Interviewer: What surface does the binder cover?

Designer: A helical face, with the neighbouring loop and strands, on an antibiotic biosynthesis monooxygenase from Rhodospirillales. Every structure and binding outcome here comes from computation, not measurement.

Interviewer: The target sequence is: MFVIVAEFLIKPEKIADFHKVIGKQAEASVAEEAGCLQFDVVQSEENPAAFILYEVYANAAAFDEDHITIPRFEKFLAEANTMVAEDPLVRRMTRIFANAE

The starting antibody Fv is: VH: DVQLQESGPSLVKPSQTLSLTCSVTGDSITGLYWSWIRKFPGNRLEYMGFVLYGDFAYYNPSLKSRISITRDTSKNQYYLDLNSVTTEDTATYYCANFFLDYWGQGTLVTVSA VL: DIVLTQSPATLSVTPGNSVSLSCRASQSVGDYLHWYQQKSHESPRLLIKYATTLESGIPSRFSGSGSGTDFTLSINSVETEDFGMYFCQQSYKTPKTFGGGTKLEIK

How are residues named?

Designer: Binder residues carry VH or VL, and bare numbers belong to the target. Numbering is sequential along each chain.

Interviewer: What happens with VH Y33F+L52N?

Designer: The modelled interface deteriorates sharply. In the parent sequence, VH Y33 rests on L77, and VH L52 on I68 and F73. The variant has no reliable pose, but a polar asparagine plausibly suits that hydrophobic patch poorly.

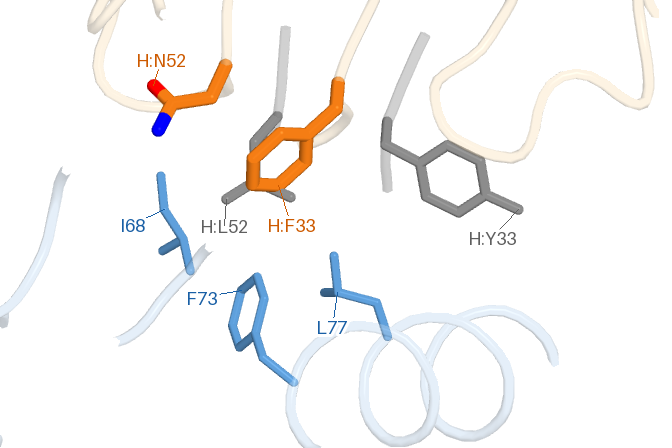
VH Y33F+L52N near target I68, F73 and L77, with old side chains gray, new ones orange and target residues blue. In every panel, a dashed line is a polar contact in that particular model; some don't hold up in repeat predictions, and the text doesn't count them.

Interviewer: And VH Y53N+Y58M?

Designer: Predicted binding is much weaker, and the binder cannot be placed with confidence. VH Y53 normally lies against F8, F73, L77, P88 and V90, while VH Y58 meets T69. Asparagine probably cannot fill that broad nonpolar site, though both rings go at once.

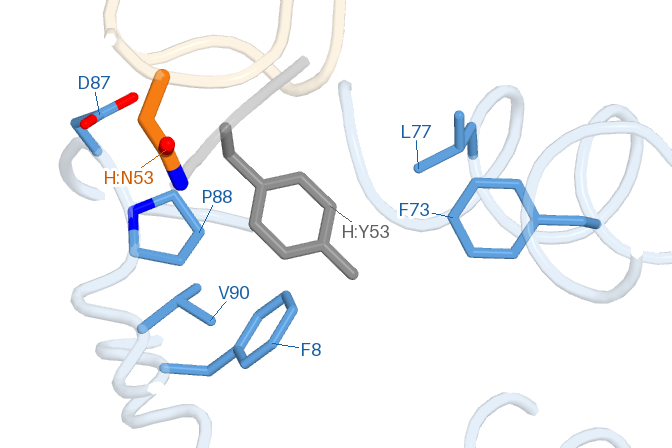
VH Y53N laid onto the earlier pose, near target F8, F73, L77, D87, P88 and V90.

Interviewer: What about VH T30S+F56Y with VL D31E+S91E?

Designer: This is predicted to be severely damaging. In the parent, VH T30 touches E86 and D87, and VH F56 covers I4, F63, V90 and R92. VL D31 has no stable partner, and VL S91 grazes P71 and E74. A glutamate near E74 might be repelled, but the new pose is too uncertain to tell.

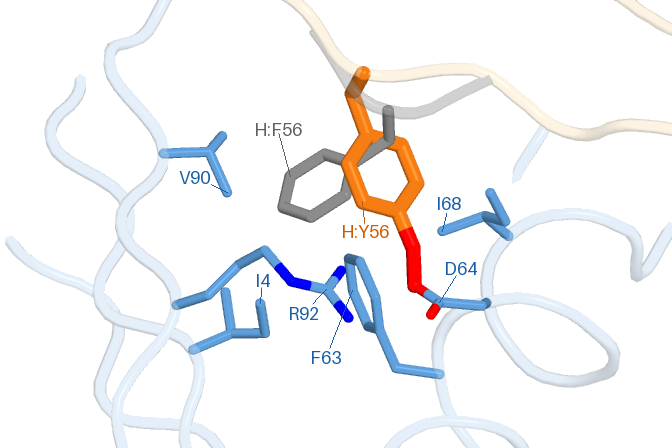
VH F56Y near target I4, F63, D64, I68, V90 and R92.

Interviewer: How does VH Y33G with VL Y92D fare?

Designer: The modelled interface improves greatly, and this becomes the parent sequence. VH G33 gives up the tyrosine's packing on L77, while VL D92 only brushes P71, as its predecessor does. The contacts don't explain the gain, although removing bulk may let the loops settle better.

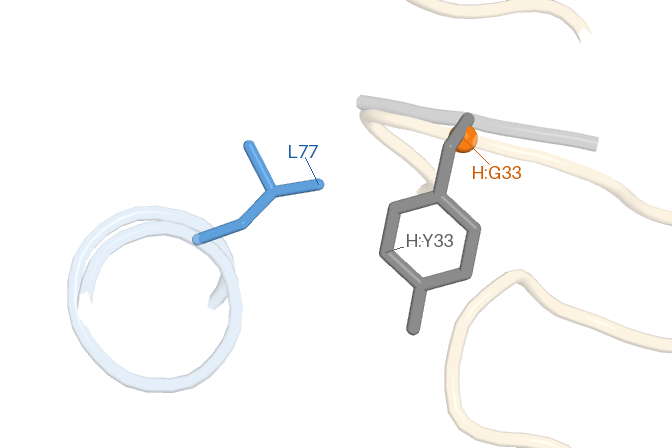
VH Y33G beside target L77.

Interviewer: What comes of VH L32Y+F98L?

Designer: Predicted binding is weaker. VH L32 contacts L77, A80, N81, V84 and P88, and its backbone hydrogen-bonds to N81. Tyrosine keeps only packing on N81. VH L98 retains E74 but loses L77, and VH L52 leaves I68. New backbone bonds from VH G31 to N81 and D87 apparently don't compensate.

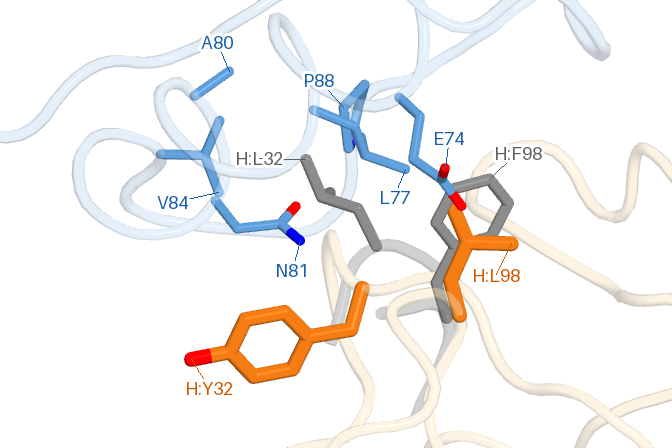
VH L32Y+F98L among target E74, L77, A80, N81, V84 and P88.

Interviewer: And VH T30I with VL D92L?

Designer: The pair is predicted to be damaging. VH I30 gains packing on E86 and D87, and VL L92 on P71. However, VH L32 loses L77, A80 and its bond to N81, which may outweigh those gains.

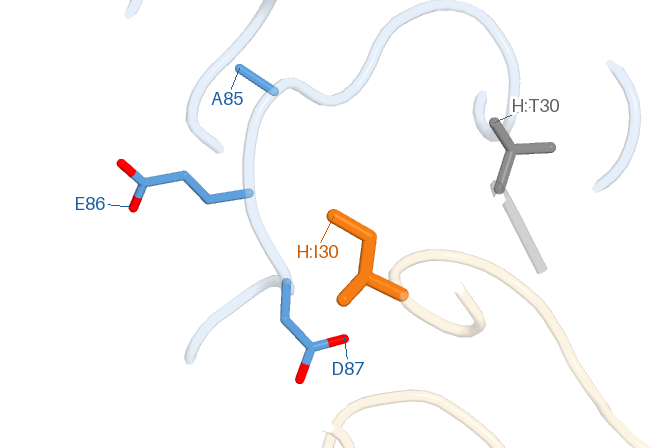
VH T30I near target A85, E86 and D87, with the old binder laid onto the new pose.

Interviewer: What does VH F99S with VL G30S do?

Designer: Predicted binding is stronger, so both are carried forward. VH F99 spans E74, L77, A78 and N81, whereas serine keeps just E74. Meanwhile VH F98 gains F73, and VL Y32 loses K75. VL S30 makes no lasting contact. A small polar residue may suit the charged E74 and leave its aromatic neighbour room, but neither substitution is tested alone.

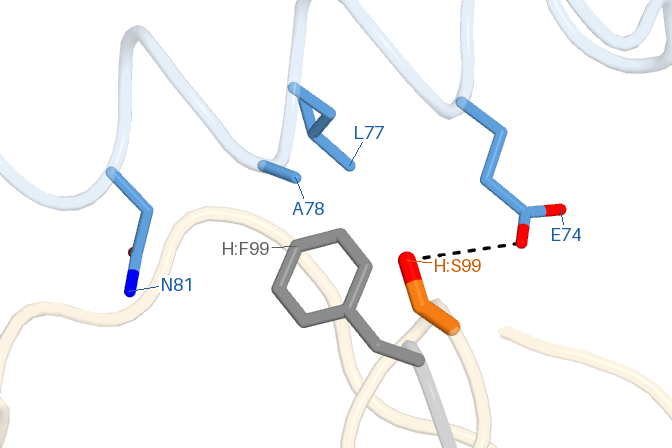
VH F99S near target E74, L77, A78 and N81.

Interviewer: How about VH L52M with VL T94Q?

Designer: The modelled interface deteriorates. Both keep their partners: I68 and F73 for VH M52, and T69 for VL Q94. Yet VH L32 again loses L77, A80 and the N81 bond, so the longer side chains may shift the fit.

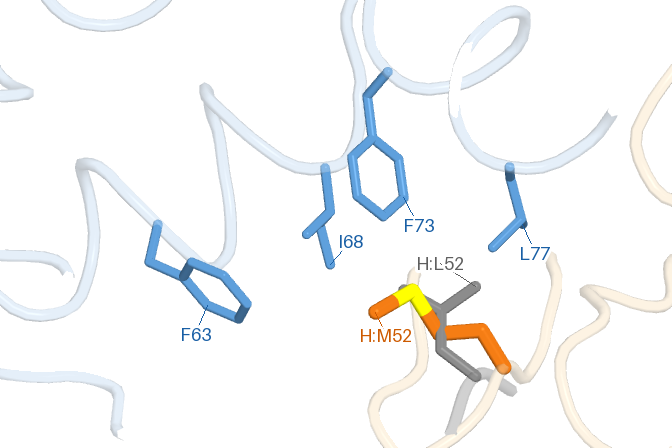
VH L52M near target F63, I68, F73 and L77.

Interviewer: And VH L32M+Y53S?

Designer: Predicted binding is far weaker. VH M32 keeps only packing on N81. VH S53 just skims D87 and P88, abandoning the tyrosine's hold on F8, L77 and V90. Together with the asparagine round, this suggests that site wants a large ring.

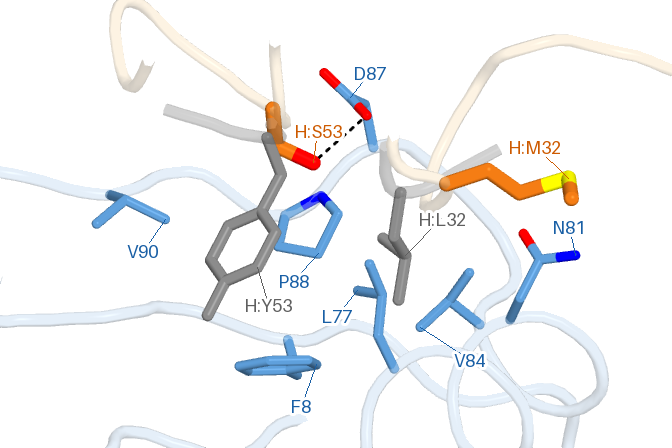
VH L32M+Y53S among target F8, L77, N81, V84, D87, P88 and V90.

Interviewer: What follows from VL Y32W+T94N?

Designer: It is predicted to be damaging. The larger VL W32 keeps P71 and reaches K75, but VL Y50 loses K75. VL N94 trades packing on T69 for a hydrogen bond to its backbone. These look like exchanges, and don't clearly explain the decline.

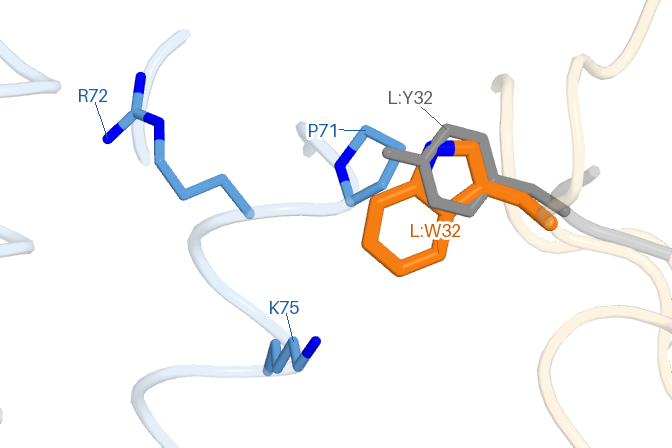
VL Y32W near target P71, R72 and K75.

Interviewer: What about VH L32R+G33A?

Designer: The modelled interface deteriorates substantially. VH R32 holds only N81, without the backbone bond, and VH A33 hardly meets L77, much like glycine. A long, charged side chain probably fits poorly among L77, A80 and V84, though the added methyl could also crowd the loop.

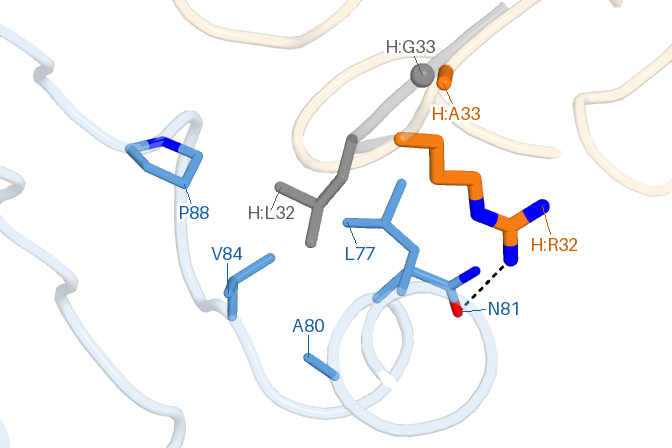
VH L32R+G33A near target L77, A80, N81, V84 and P88.

Interviewer: And VH G54W+S99Y?

Designer: Predicted binding is much weaker, with no dependable pose. In the parent, VH G54 lies just within reach of V90, and VH S99 sits against E74. Either position may lack room for a ring.

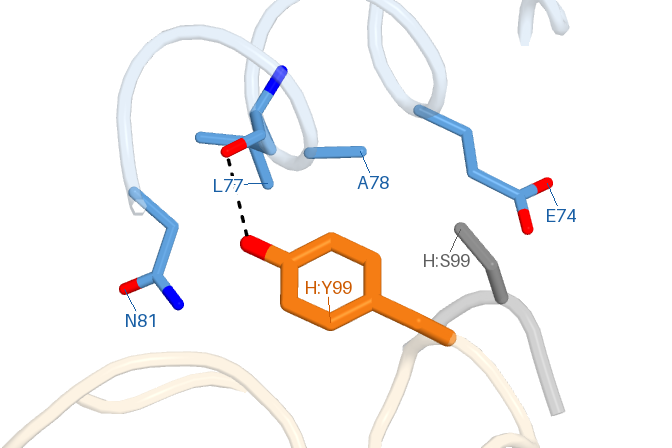
VH S99Y near target E74, L77, A78 and N81.

Interviewer: How does VL D92L+K96E turn out?

Designer: The modelled interface deteriorates. VL K96 forms a salt bridge with E74, and glutamate instead puts two negative charges together, a likely cause. VH S99 also loses E74, while VL L92 only grazes T69 and P71.

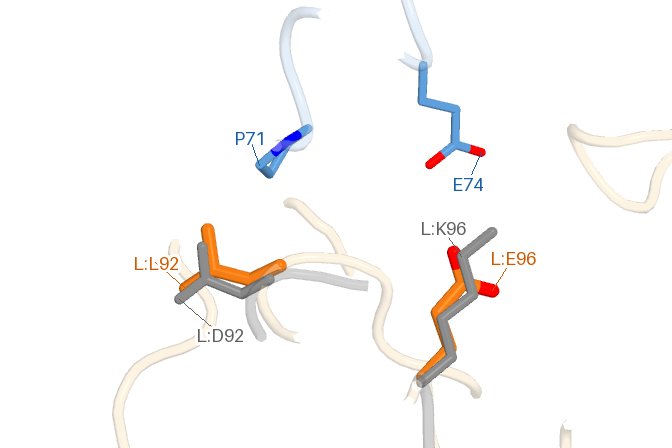
VL K96E+D92L near target P71 and E74.

Interviewer: What happens with VH T30I+A57T?

Designer: This is predicted to be advantageous and becomes the parent sequence. VH T30 touches E86, whereas isoleucine adds V84 and a backbone bond to N81. VH T57 makes a faint new contact with I68. Since VH T30I also appears in an unfavorable round, its value may depend on the surrounding sequence.

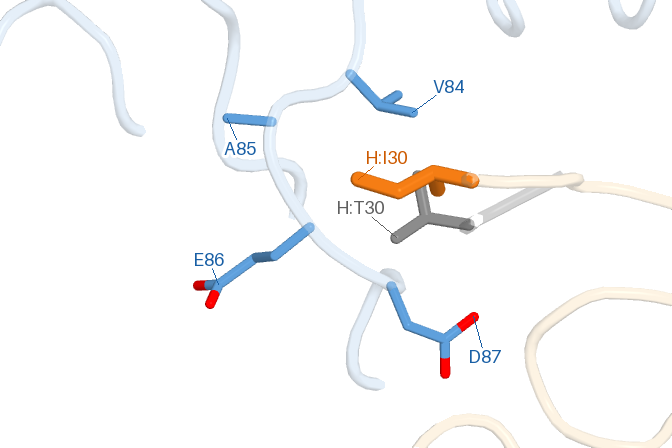
VH T30I near target V84, A85, E86 and D87.

Interviewer: And VH I30T+L32G+D55N+F56L?

Designer: Predicted binding is stronger, and all four are kept. The restored VH T30 swaps N81, V84 and E86 for D87. VH G32 sheds the leucine's packing but keeps the backbone bond to N81, unlike tyrosine, methionine or arginine. VH L56 retains F63 and V90 while releasing I4 and R92. VH N55 has no steady partner but removes a negative charge. Elsewhere, VH G31 bonds to D87, VH F50 gains T69, and VH L52 gains L77. Smaller side chains may allow closer seating, though no single substitution can be credited.

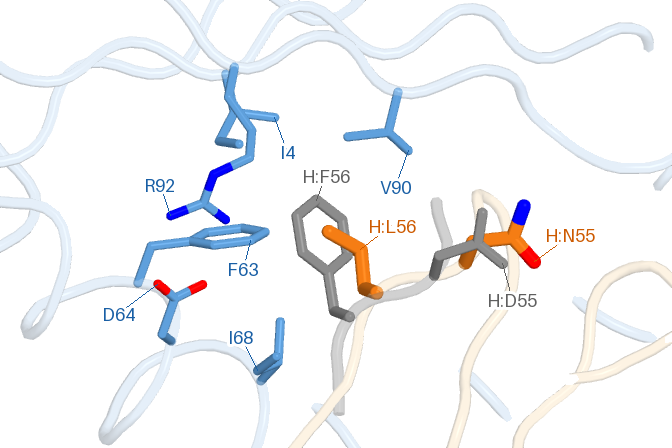
VH F56L+D55N near target I4, F63, D64, I68, V90 and R92.

Interviewer: Which design is best overall?

Designer: That one, with far stronger predicted binding than the start and a confidently modelled interface. It carries VH L32G+Y33G+D55N+F56L+A57T+F99S and VL G30S+Y92D.

Its sequence is: VH: DVQLQESGPSLVKPSQTLSLTCSVTGDSITGGGWSWIRKFPGNRLEYMGFVLYGNLTYYNPSLKSRISITRDTSKNQYYLDLNSVTTEDTATYYCANFSLDYWGQGTLVTVSA VL: DIVLTQSPATLSVTPGNSVSLSCRASQSVSDYLHWYQQKSHESPRLLIKYATTLESGIPSRFSGSGSGTDFTLSINSVETEDFGMYFCQQSDKTPKTFGGGTKLEIK

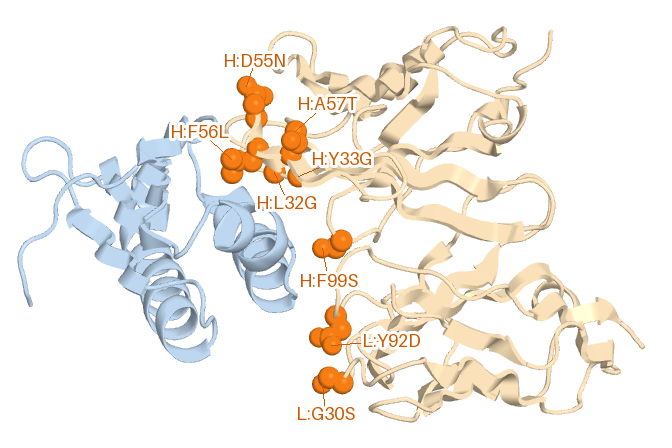
The final complex, with the target pale blue, the binder pale orange and side chains that differ from the start as orange spheres.

Interviewer: So what does this target want from a binder?

Designer: The predictions favor aromatic and aliphatic side chains over its hydrophobic patch. VH Y53 covers F8, F73, L77, P88 and V90, supported by VH F50, L52, L56 and F98. Two charge pairs flank them: VL K96 with E74, and framework VH R71 with D87. At the rim, VH Y58 and VL T94 meet T69, VL Y32 meets P71, and VL Y50 meets K75.

They also favor small residues close to the surface: glycines at VH 31, 32 and 54 for backbone bonds to N81 and D87, glycine at VH 33, and serine at VH 99 to hydrogen-bond with E74. Because substitutions come in groups, these preferences remain inferences. The models argue against small polar residues at VH 52 or 53, side chains larger than leucine at VH 32, rings at VH 54 or 99, and negative charge facing E74.